Client: A phenylalanine sits among the leucines on a helical face of my target, Family with sequence similarity 98 member A, from Euteleostomi. What suits that surface?

The target sequence: MECDLMETDILESLEDLGYKGPLLEDGALSQAVSAGASSPEFTKLCAWLVSELRVLCKLEENVQATNSPSEAEEFQLEVSGLLGEMNCPYLSLTSGDVTKRLLIQKNCLLLLIKGNISKSST

The starting 67-residue minibinder: PSPKKMRVMSELLEIAREIREEKGKGNLSLSDRDKILILFLAVIIIAIIPVKDAEKIGKWAKDMVNN

Here is the predicted structure of the unmutated complex.
Amino acid sequence: MECDLMETDILESLEDLGYKGPLLEDGALSQAVSAGASSPEFTKLCAWLVSELRVLCKLEENVQATNSPSEAEEFQLEVSGLLGEMNCPYLSLTSGDVTKRLLIQKNCLLLLIKGNISKSST
Amino acid sequence: PSPKKMRVMSELLEIAREIREEKGKGNLSLSDRDKILILFLAVIIIAIIPVKDAEKIGKWAKDMVNN
């Protein structure tokens, strides 16, 4: 299935980024994505990706891995806060004040995308 | 996951794969790493949000990596 081929590409990219977690195992990534926020493995991957981005962009928001499905709603709220900081048009949780603050951080992220600067210019 | 979510996620993963293939030529920079991180974050977020917002997240991720 095409999803299996994409899983291999995703896993190779995660390893290149420095990911060492359990989702590198065969089939684990597909299962975690299907379970979403109810999967602690999925939320651990998300938290790892956010921690790597936080180093590069000096983000104030954080996303923490969950230990049980009952924490999925809090996880989604943390993700929404991060998306607001990154100027994402996720309408249900963004506001005008948040959008204005995040415009500055968007410029910082664009500079990192264009170059290899390890420090953001927030 | 819905077919709409899967389509948007597949589009983002294809972009990440294309960036990674350029790495095989020895050209991966910190900005290329950031693009892949953003694309993967967007894929993960789409998995947990309502389907009505999936295309908005996908467009945002594409804009972030393409300027």
């Amino acid at each position: 299935m095409e999803c299996d081929l994409m899983e291999t590409d995703i896993l190779e990219s995660l390893e290149d980024l420095g990911y060492k977690g359990p989702l590198l195992e065969d089939g684990a990534l597909s299962q975690a994505v299907s379970a979403g926020a109810s999967s602690p493995e999925f939320t651990k991957l998300c938290a790892w990706l956010v921690s790597e981005l936080r180093v590069l962009c000096k983000l104030e928001e954080n996303v923490q891995a969950t230990n049980s499905p009952s924490e999925a709603e809090e996880f989604q709220l943390e993700v929404s806060g991060l998306l607001g900081e990154m100027n994402c048009p996720y309408l249900s949780l963004t506001s005008g004040d948040v959008t204005k603050r995040l415009l500055i951080q968007k410029n910082c992220l664009l500079l990192l995308i264009k170059g290899n600067i390890s420090k953001s210019s927030t | 996951p819905s077919p709409k979510k899967m389509r948007v996620m597949s589009e983002l993963l294809e972009i990440a794969r294309e960036i990674r293939e350029e790495k095989g030529k020895g050209n991966l920079s910190l900005s290329d790493r950031d693009k892949i991180l953003i694309l993967f974050l967007a894929v993960i977020i789409i998995a947990i949000i309502p389907v009505k917002d999936a295309e908005k997240i996908g467009k945002w991720a594409k804009d972030m990596v393409n300027n």

Consultant: We can compare each candidate with the current lead, initially your starting binder. Every structure, gain, loss and tie here is a computational estimate, not a measurement.

Client: Give a verdict on binder mutations Ile48 to His with Trp60 to Tyr, in helices 2 and 3: tighter, looser or the same?

Consultant: Looser, by prediction. Neither this candidate nor the start can be placed reliably on the target, so contacts offer no explanation.

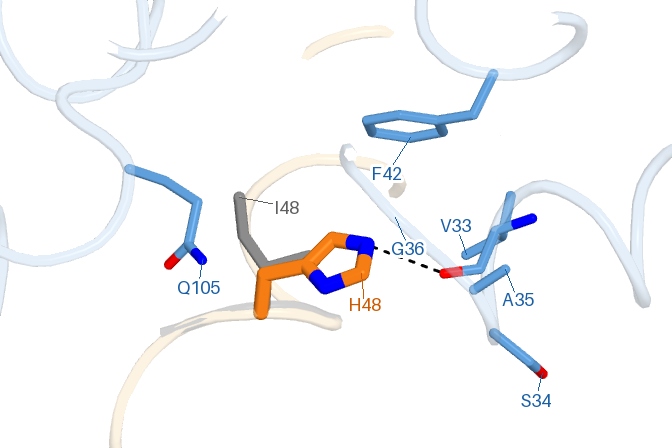
Ile48 to His near target Val33, Gly36 and Phe42, with the old binder overlaid on the new pose, the old side chain gray, the new orange and target residues blue. Here and below, any dashes link polar atoms that lie close in one sampled model; some don't hold up in repeat predictions, and the text doesn't count them.

Client: Would it bind better or worse after Ile44 to Arg in helix 2 and Ile49 to Pro in the following loop?

Consultant: Worse, the prediction says, with placement still uncertain. Either the added charge or the constrained backbone could be responsible.

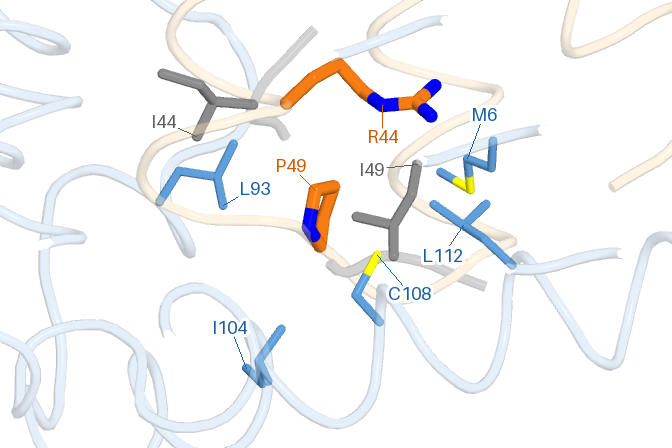
Ile44 to Arg and Ile49 to Pro, overlaid near target Met6, Leu93 and Ile104.

Client: Is Arg17 to Asn in helix 1, with Ile38 to Asn in helix 2, predicted to strengthen or weaken binding?

Consultant: Predicted to weaken it. No contacts are dependable, but asparagine generally suits helices poorly, which may matter.

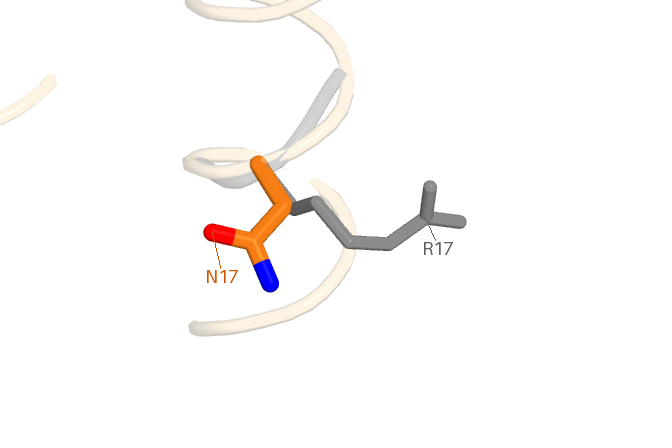
Arg17 to Asn in overlay, with no target residue close enough to draw.

Client: Assuming Leu30 to Gln in helix 2 with Ile57 to Lys in helix 3 were built, would it beat the current lead?

Consultant: Probably not; it is expected to fall short. Both swaps make hydrophobic positions polar, but without a settled pose the cause stays open.

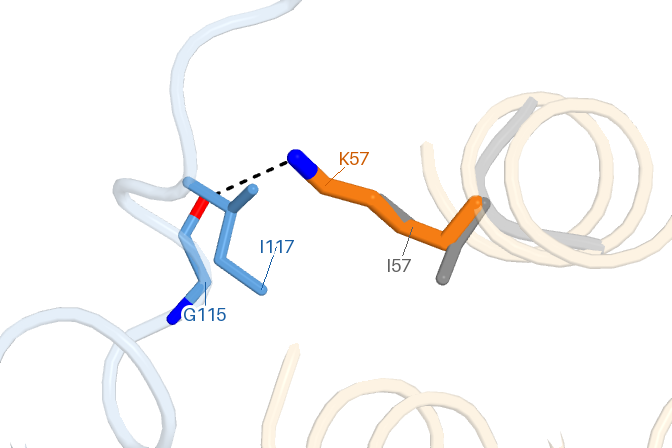
Ile57 to Lys, overlaid near target Gly115 and Ile117.

Client: Where does Leu30 to Arg with Ile48 to Thr land?

Consultant: On par in the predictions, and still not reliably docked, so the start stays. Threonine is compact and branched like isoleucine, which may make it tolerable.

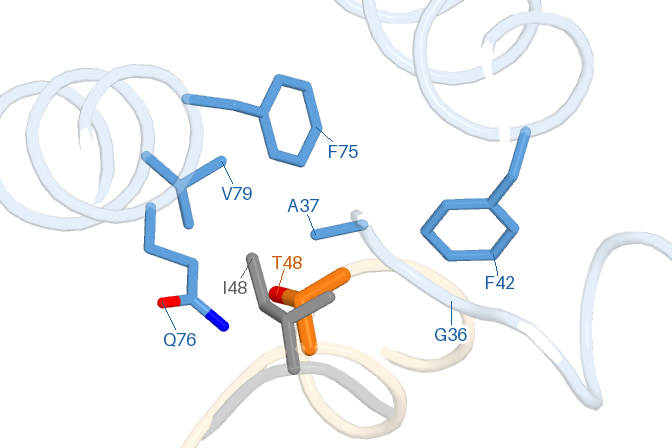
Ile48 to Thr beside target Gly36, Ala37 and Phe42.

Client: Your verdict on Arg20 to Tyr in helix 1, Ile45 to Val in helix 2 and Pro50 to Val in a loop?

Consultant: Looser, as computed. With no trustworthy arrangement, I cannot single out any of the three.

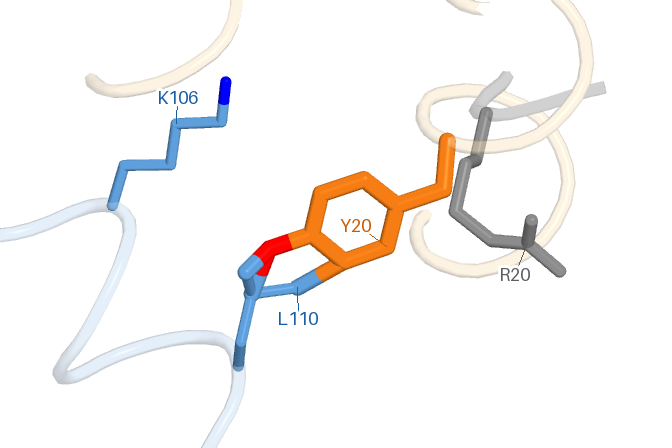
Arg20 to Tyr, overlaid near target Lys106 and Leu110.

Client: Better or worse after Ile48 to Arg alone?

Consultant: Worse, according to the prediction. Its contacts are uncertain, but alongside the histidine and threonine candidates it suggests that position 48 prefers a compact, uncharged side chain.

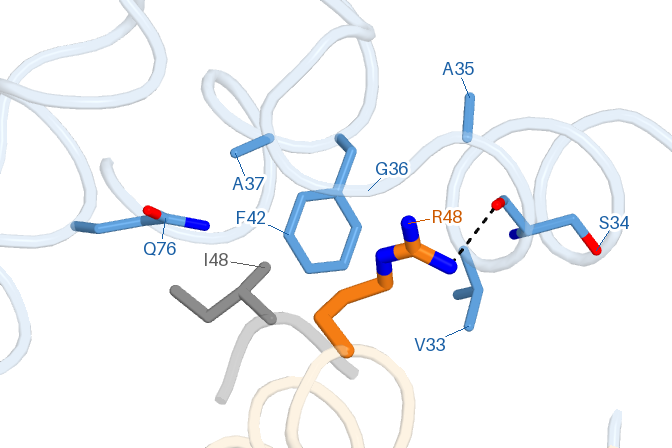
Ile48 to Arg beside target Val33, Ala37 and Phe42.

Client: Does Leu37 to Trp, in helix 2, strengthen or weaken binding?

Consultant: It is predicted to weaken it. Both residues are hydrophobic, so tryptophan's bulk is a plausible cause, though the pose is too doubtful to confirm that.

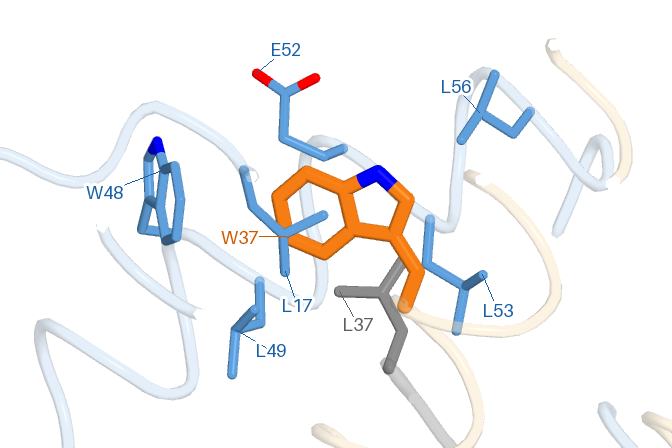
Leu37 to Trp among target Leu17, Glu52 and Leu53.

Client: Would Lys25 to Pro, in the first loop, with Phe40 to Leu, in helix 2, beat the current lead?

Consultant: Most likely, yes; predicted binding improves, and both mutations carry forward. The binder now has a defined position, with Leu40 against target Ile10, Ser13, Leu14 and Leu49, and Pro25 grazing target Asp16. Leucine may fit between the target helices more easily, or proline may steady the loop.

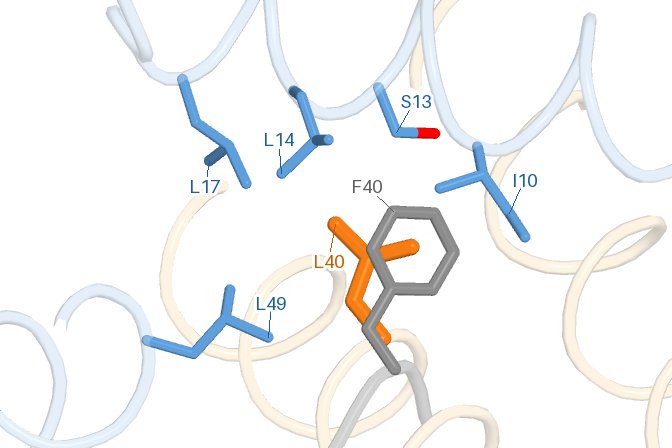
Phe40 to Leu among target Ile10, Ser13, Leu14 and Leu49.

Client: Binder Leu41, in helix 2, rests on target Leu53. Where does Leu41 to Phe land?

Consultant: On par, as modelled, so leucine stays. The ring keeps that contact and adds target Val50, Leu82 and Met86. Neighbouring contacts shift, with target Leu49 passing from binder Leu40 to Ile44, so the bulk seems to redistribute packing without improving it.

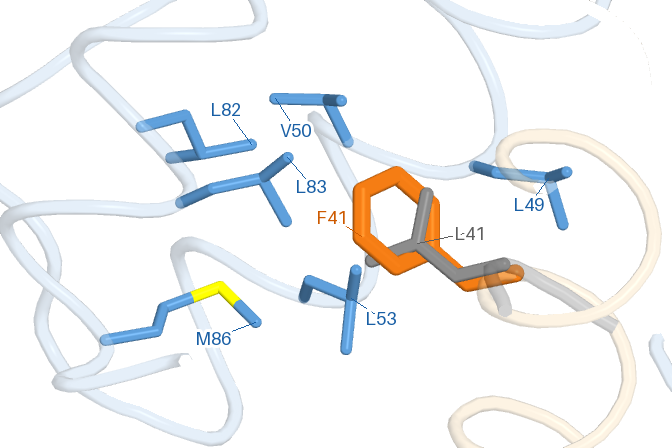
Leu41 to Phe among target Val50, Leu53, Leu82 and Met86.

Client: Binder Lys59, in helix 3, has no lasting target contact. Tighter, looser or the same with Lys59 to Leu?

Consultant: The same, by prediction, and it is not kept. Leucine finds no steady partner either, probably because the position lies outside the interface.

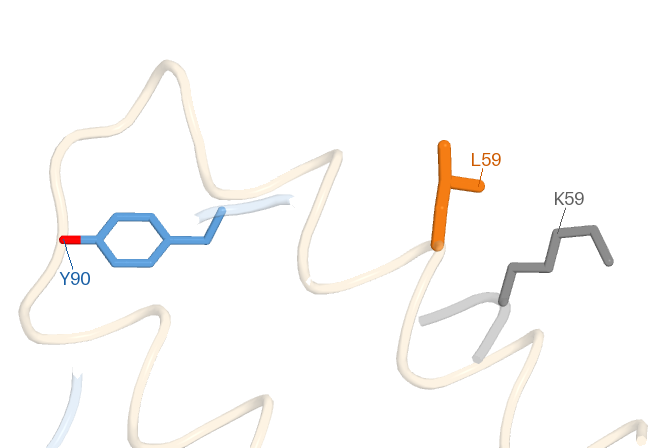
Lys59 to Leu, shown with target Tyr90.

Client: Binder Met9, in helix 1, touches target Met6. Better or worse after Met9 to Ile?

Consultant: Neither; expected binding is similar, so methionine remains. Isoleucine meets the same partner, while binder Trp60 picks up target Pro89. Either hydrophobic side chain appears adequate.

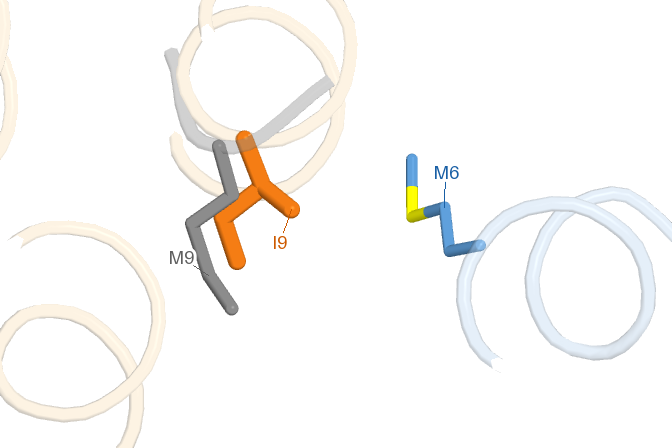
Met9 to Ile beside target Met6.

Client: Binder Ala47, in helix 2, sits against target Phe42. Does Ala47 to Tyr strengthen or weaken binding?

Consultant: It is predicted to strengthen it, and this becomes the current lead. Tyrosine keeps target Phe42 and reaches Ile10 and Val33, probably filling hydrophobic space that alanine leaves empty. Binder Pro25, Arg33 and Val43 also gain packing against target Asp16, Leu56 and Ile10, respectively.

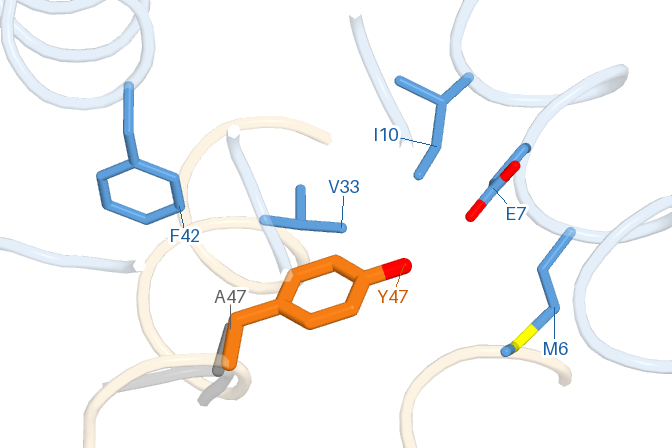
Ala47 to Tyr among target Ile10, Val33 and Phe42.

Client: Besides that tyrosine's contacts, binder Val43 meets target Ile10, and binder Lys52, in helix 3, brushes target Ser95. Would Val43 to Leu, Tyr47 to Leu and Lys52 to Glu together beat the current lead?

Consultant: Probably not; the candidate is predicted to fall far short. Leu43 still meets target Ile10, but Leu47 retains only target Val33 and Phe42, and Glu52 has no stable partner. Binder Leu41 and Ile48 also lose target Val50 and Gly36, respectively. Removing the ring plausibly hurts, though crowding at 43 or the charge reversal could contribute.

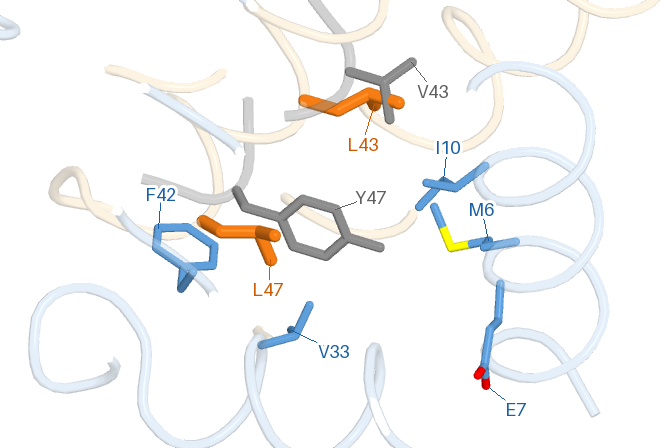
Tyr47 to Leu and Val43 to Leu near target Ile10, Val33 and Phe42.

Client: Binder Ile57, in helix 3, leans on target Tyr90. Where does Ile57 to Leu land?

Consultant: Level with the current lead in the predictions, so it is set aside. Leucine turns to target Leu83 and Leu93, while binder Lys56 replaces Asp53 against target Tyr90. It looks like an even exchange.

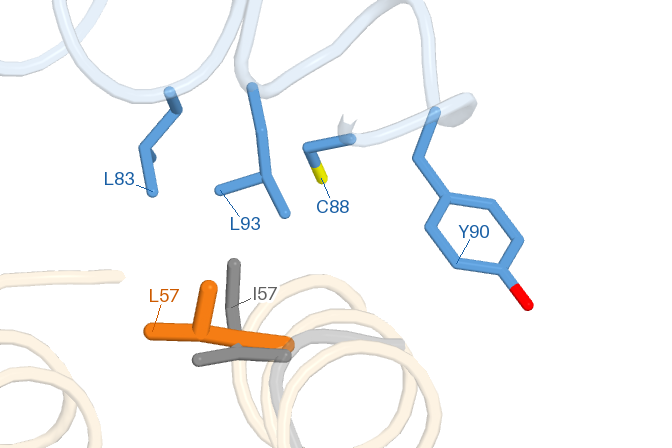
Ile57 to Leu near target Leu83, Tyr90 and Leu93.

Client: Binder Arg33, in helix 2, forms a salt bridge with target Glu52, hydrogen bonds to the target's Leu17 backbone, and lies against its Leu17 and Leu56. Your verdict on Arg33 to Thr?

Consultant: The same computed binding, and arginine stays. Threonine only skims those leucines and loses both polar interactions. Binder Leu37 gains target Leu49, while binder Ile48 loses target Ala37. Perhaps competition from water leaves those polar bonds worth little.

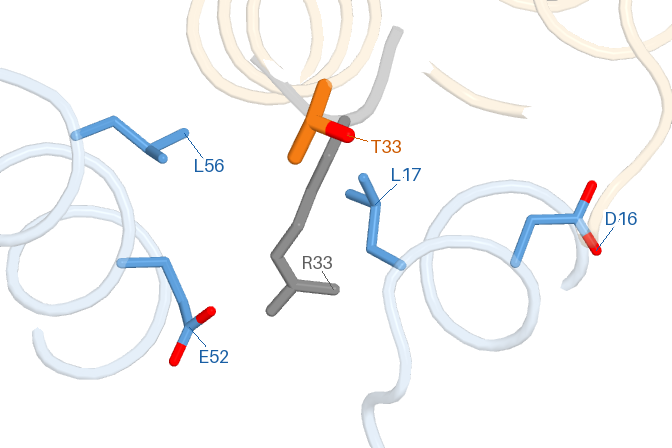
Arg33 to Thr near target Leu17, Glu52 and Leu56.

Client: In binder helix 2, Asp34 touches target Leu56; Leu40 touches target Ile10, Ser13, Leu14 and Leu49; and Ile44 touches target Phe42, Leu45 and Cys46. Better or worse after Asp34 to Lys, Leu40 to Met and Ile44 to Leu?

Consultant: Far better, by prediction, and all three are kept. Lys34 meets target Cys57, Met40 retains target Ser13 and Leu49, and Leu44 adds target Leu49 to isoleucine's partners. Binder Ile38 gains target Met86, although binder Met6 and Trp60 lose target Met6 and Pro89. The reshaped hydrophobic pair may seat the helix better, and lysine may suit this acidic target, but their contributions cannot be separated.

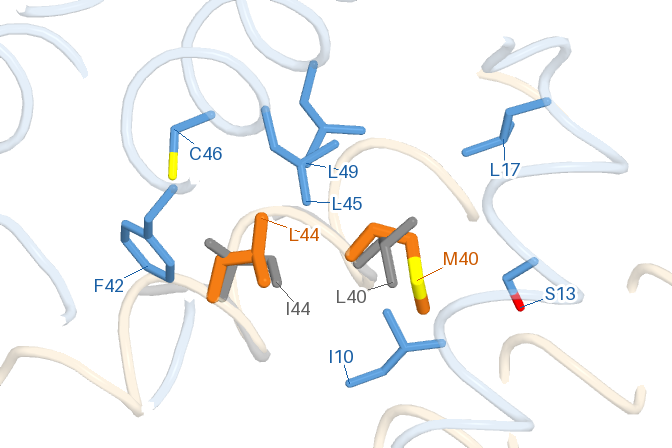
Leu40 to Met and Ile44 to Leu among target Ser13, Phe42, Leu45, Cys46 and Leu49.

Client: Which candidate ranks best overall?

Consultant: That one, with a confidently modelled interface and predicted binding far above the start. It carries Lys25 to Pro, Asp34 to Lys, Phe40 to Met, Ile44 to Leu and Ala47 to Tyr.

Its sequence: PSPKKMRVMSELLEIAREIREEKGPGNLSLSDRKKILILMLAVLIIYIIPVKDAEKIGKWAKDMVNN

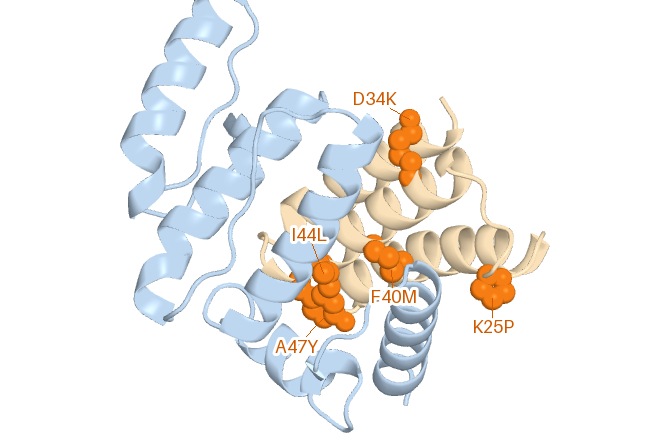
The whole final complex, with the target pale blue, the binder pale orange and side chains that differ from the start as orange spheres.

Client: So what does this target want from a binder?

Consultant: The predictions favor a hydrophobic face on binder helix 2. The clearest single preference is tyrosine at 47, spanning target Ile10, Val33 and Phe42. Methionine at 40 and leucine at 44 share target Leu49 and are favored as a group with lysine at 34. Aliphatic residues at binder positions 37, 38, 41, 43, 45 and 48 complete that face.

On one flank, binder Arg17 pairs with target Asp9, and binder Arg20 with target Glu12 and Asp16, near the loop proline. On the other, binder Trp60 covers target Leu83, Met86 and Cys88. None of these flanking residues is varied alone.

The predictions argue against tryptophan at binder position 37, arginine at 48 and, less certainly, arginine at 44 or giving up the ring at 47. Extra contacts alone are a poor guide, since phenylalanine at 41 touches more of the target with no predicted gain.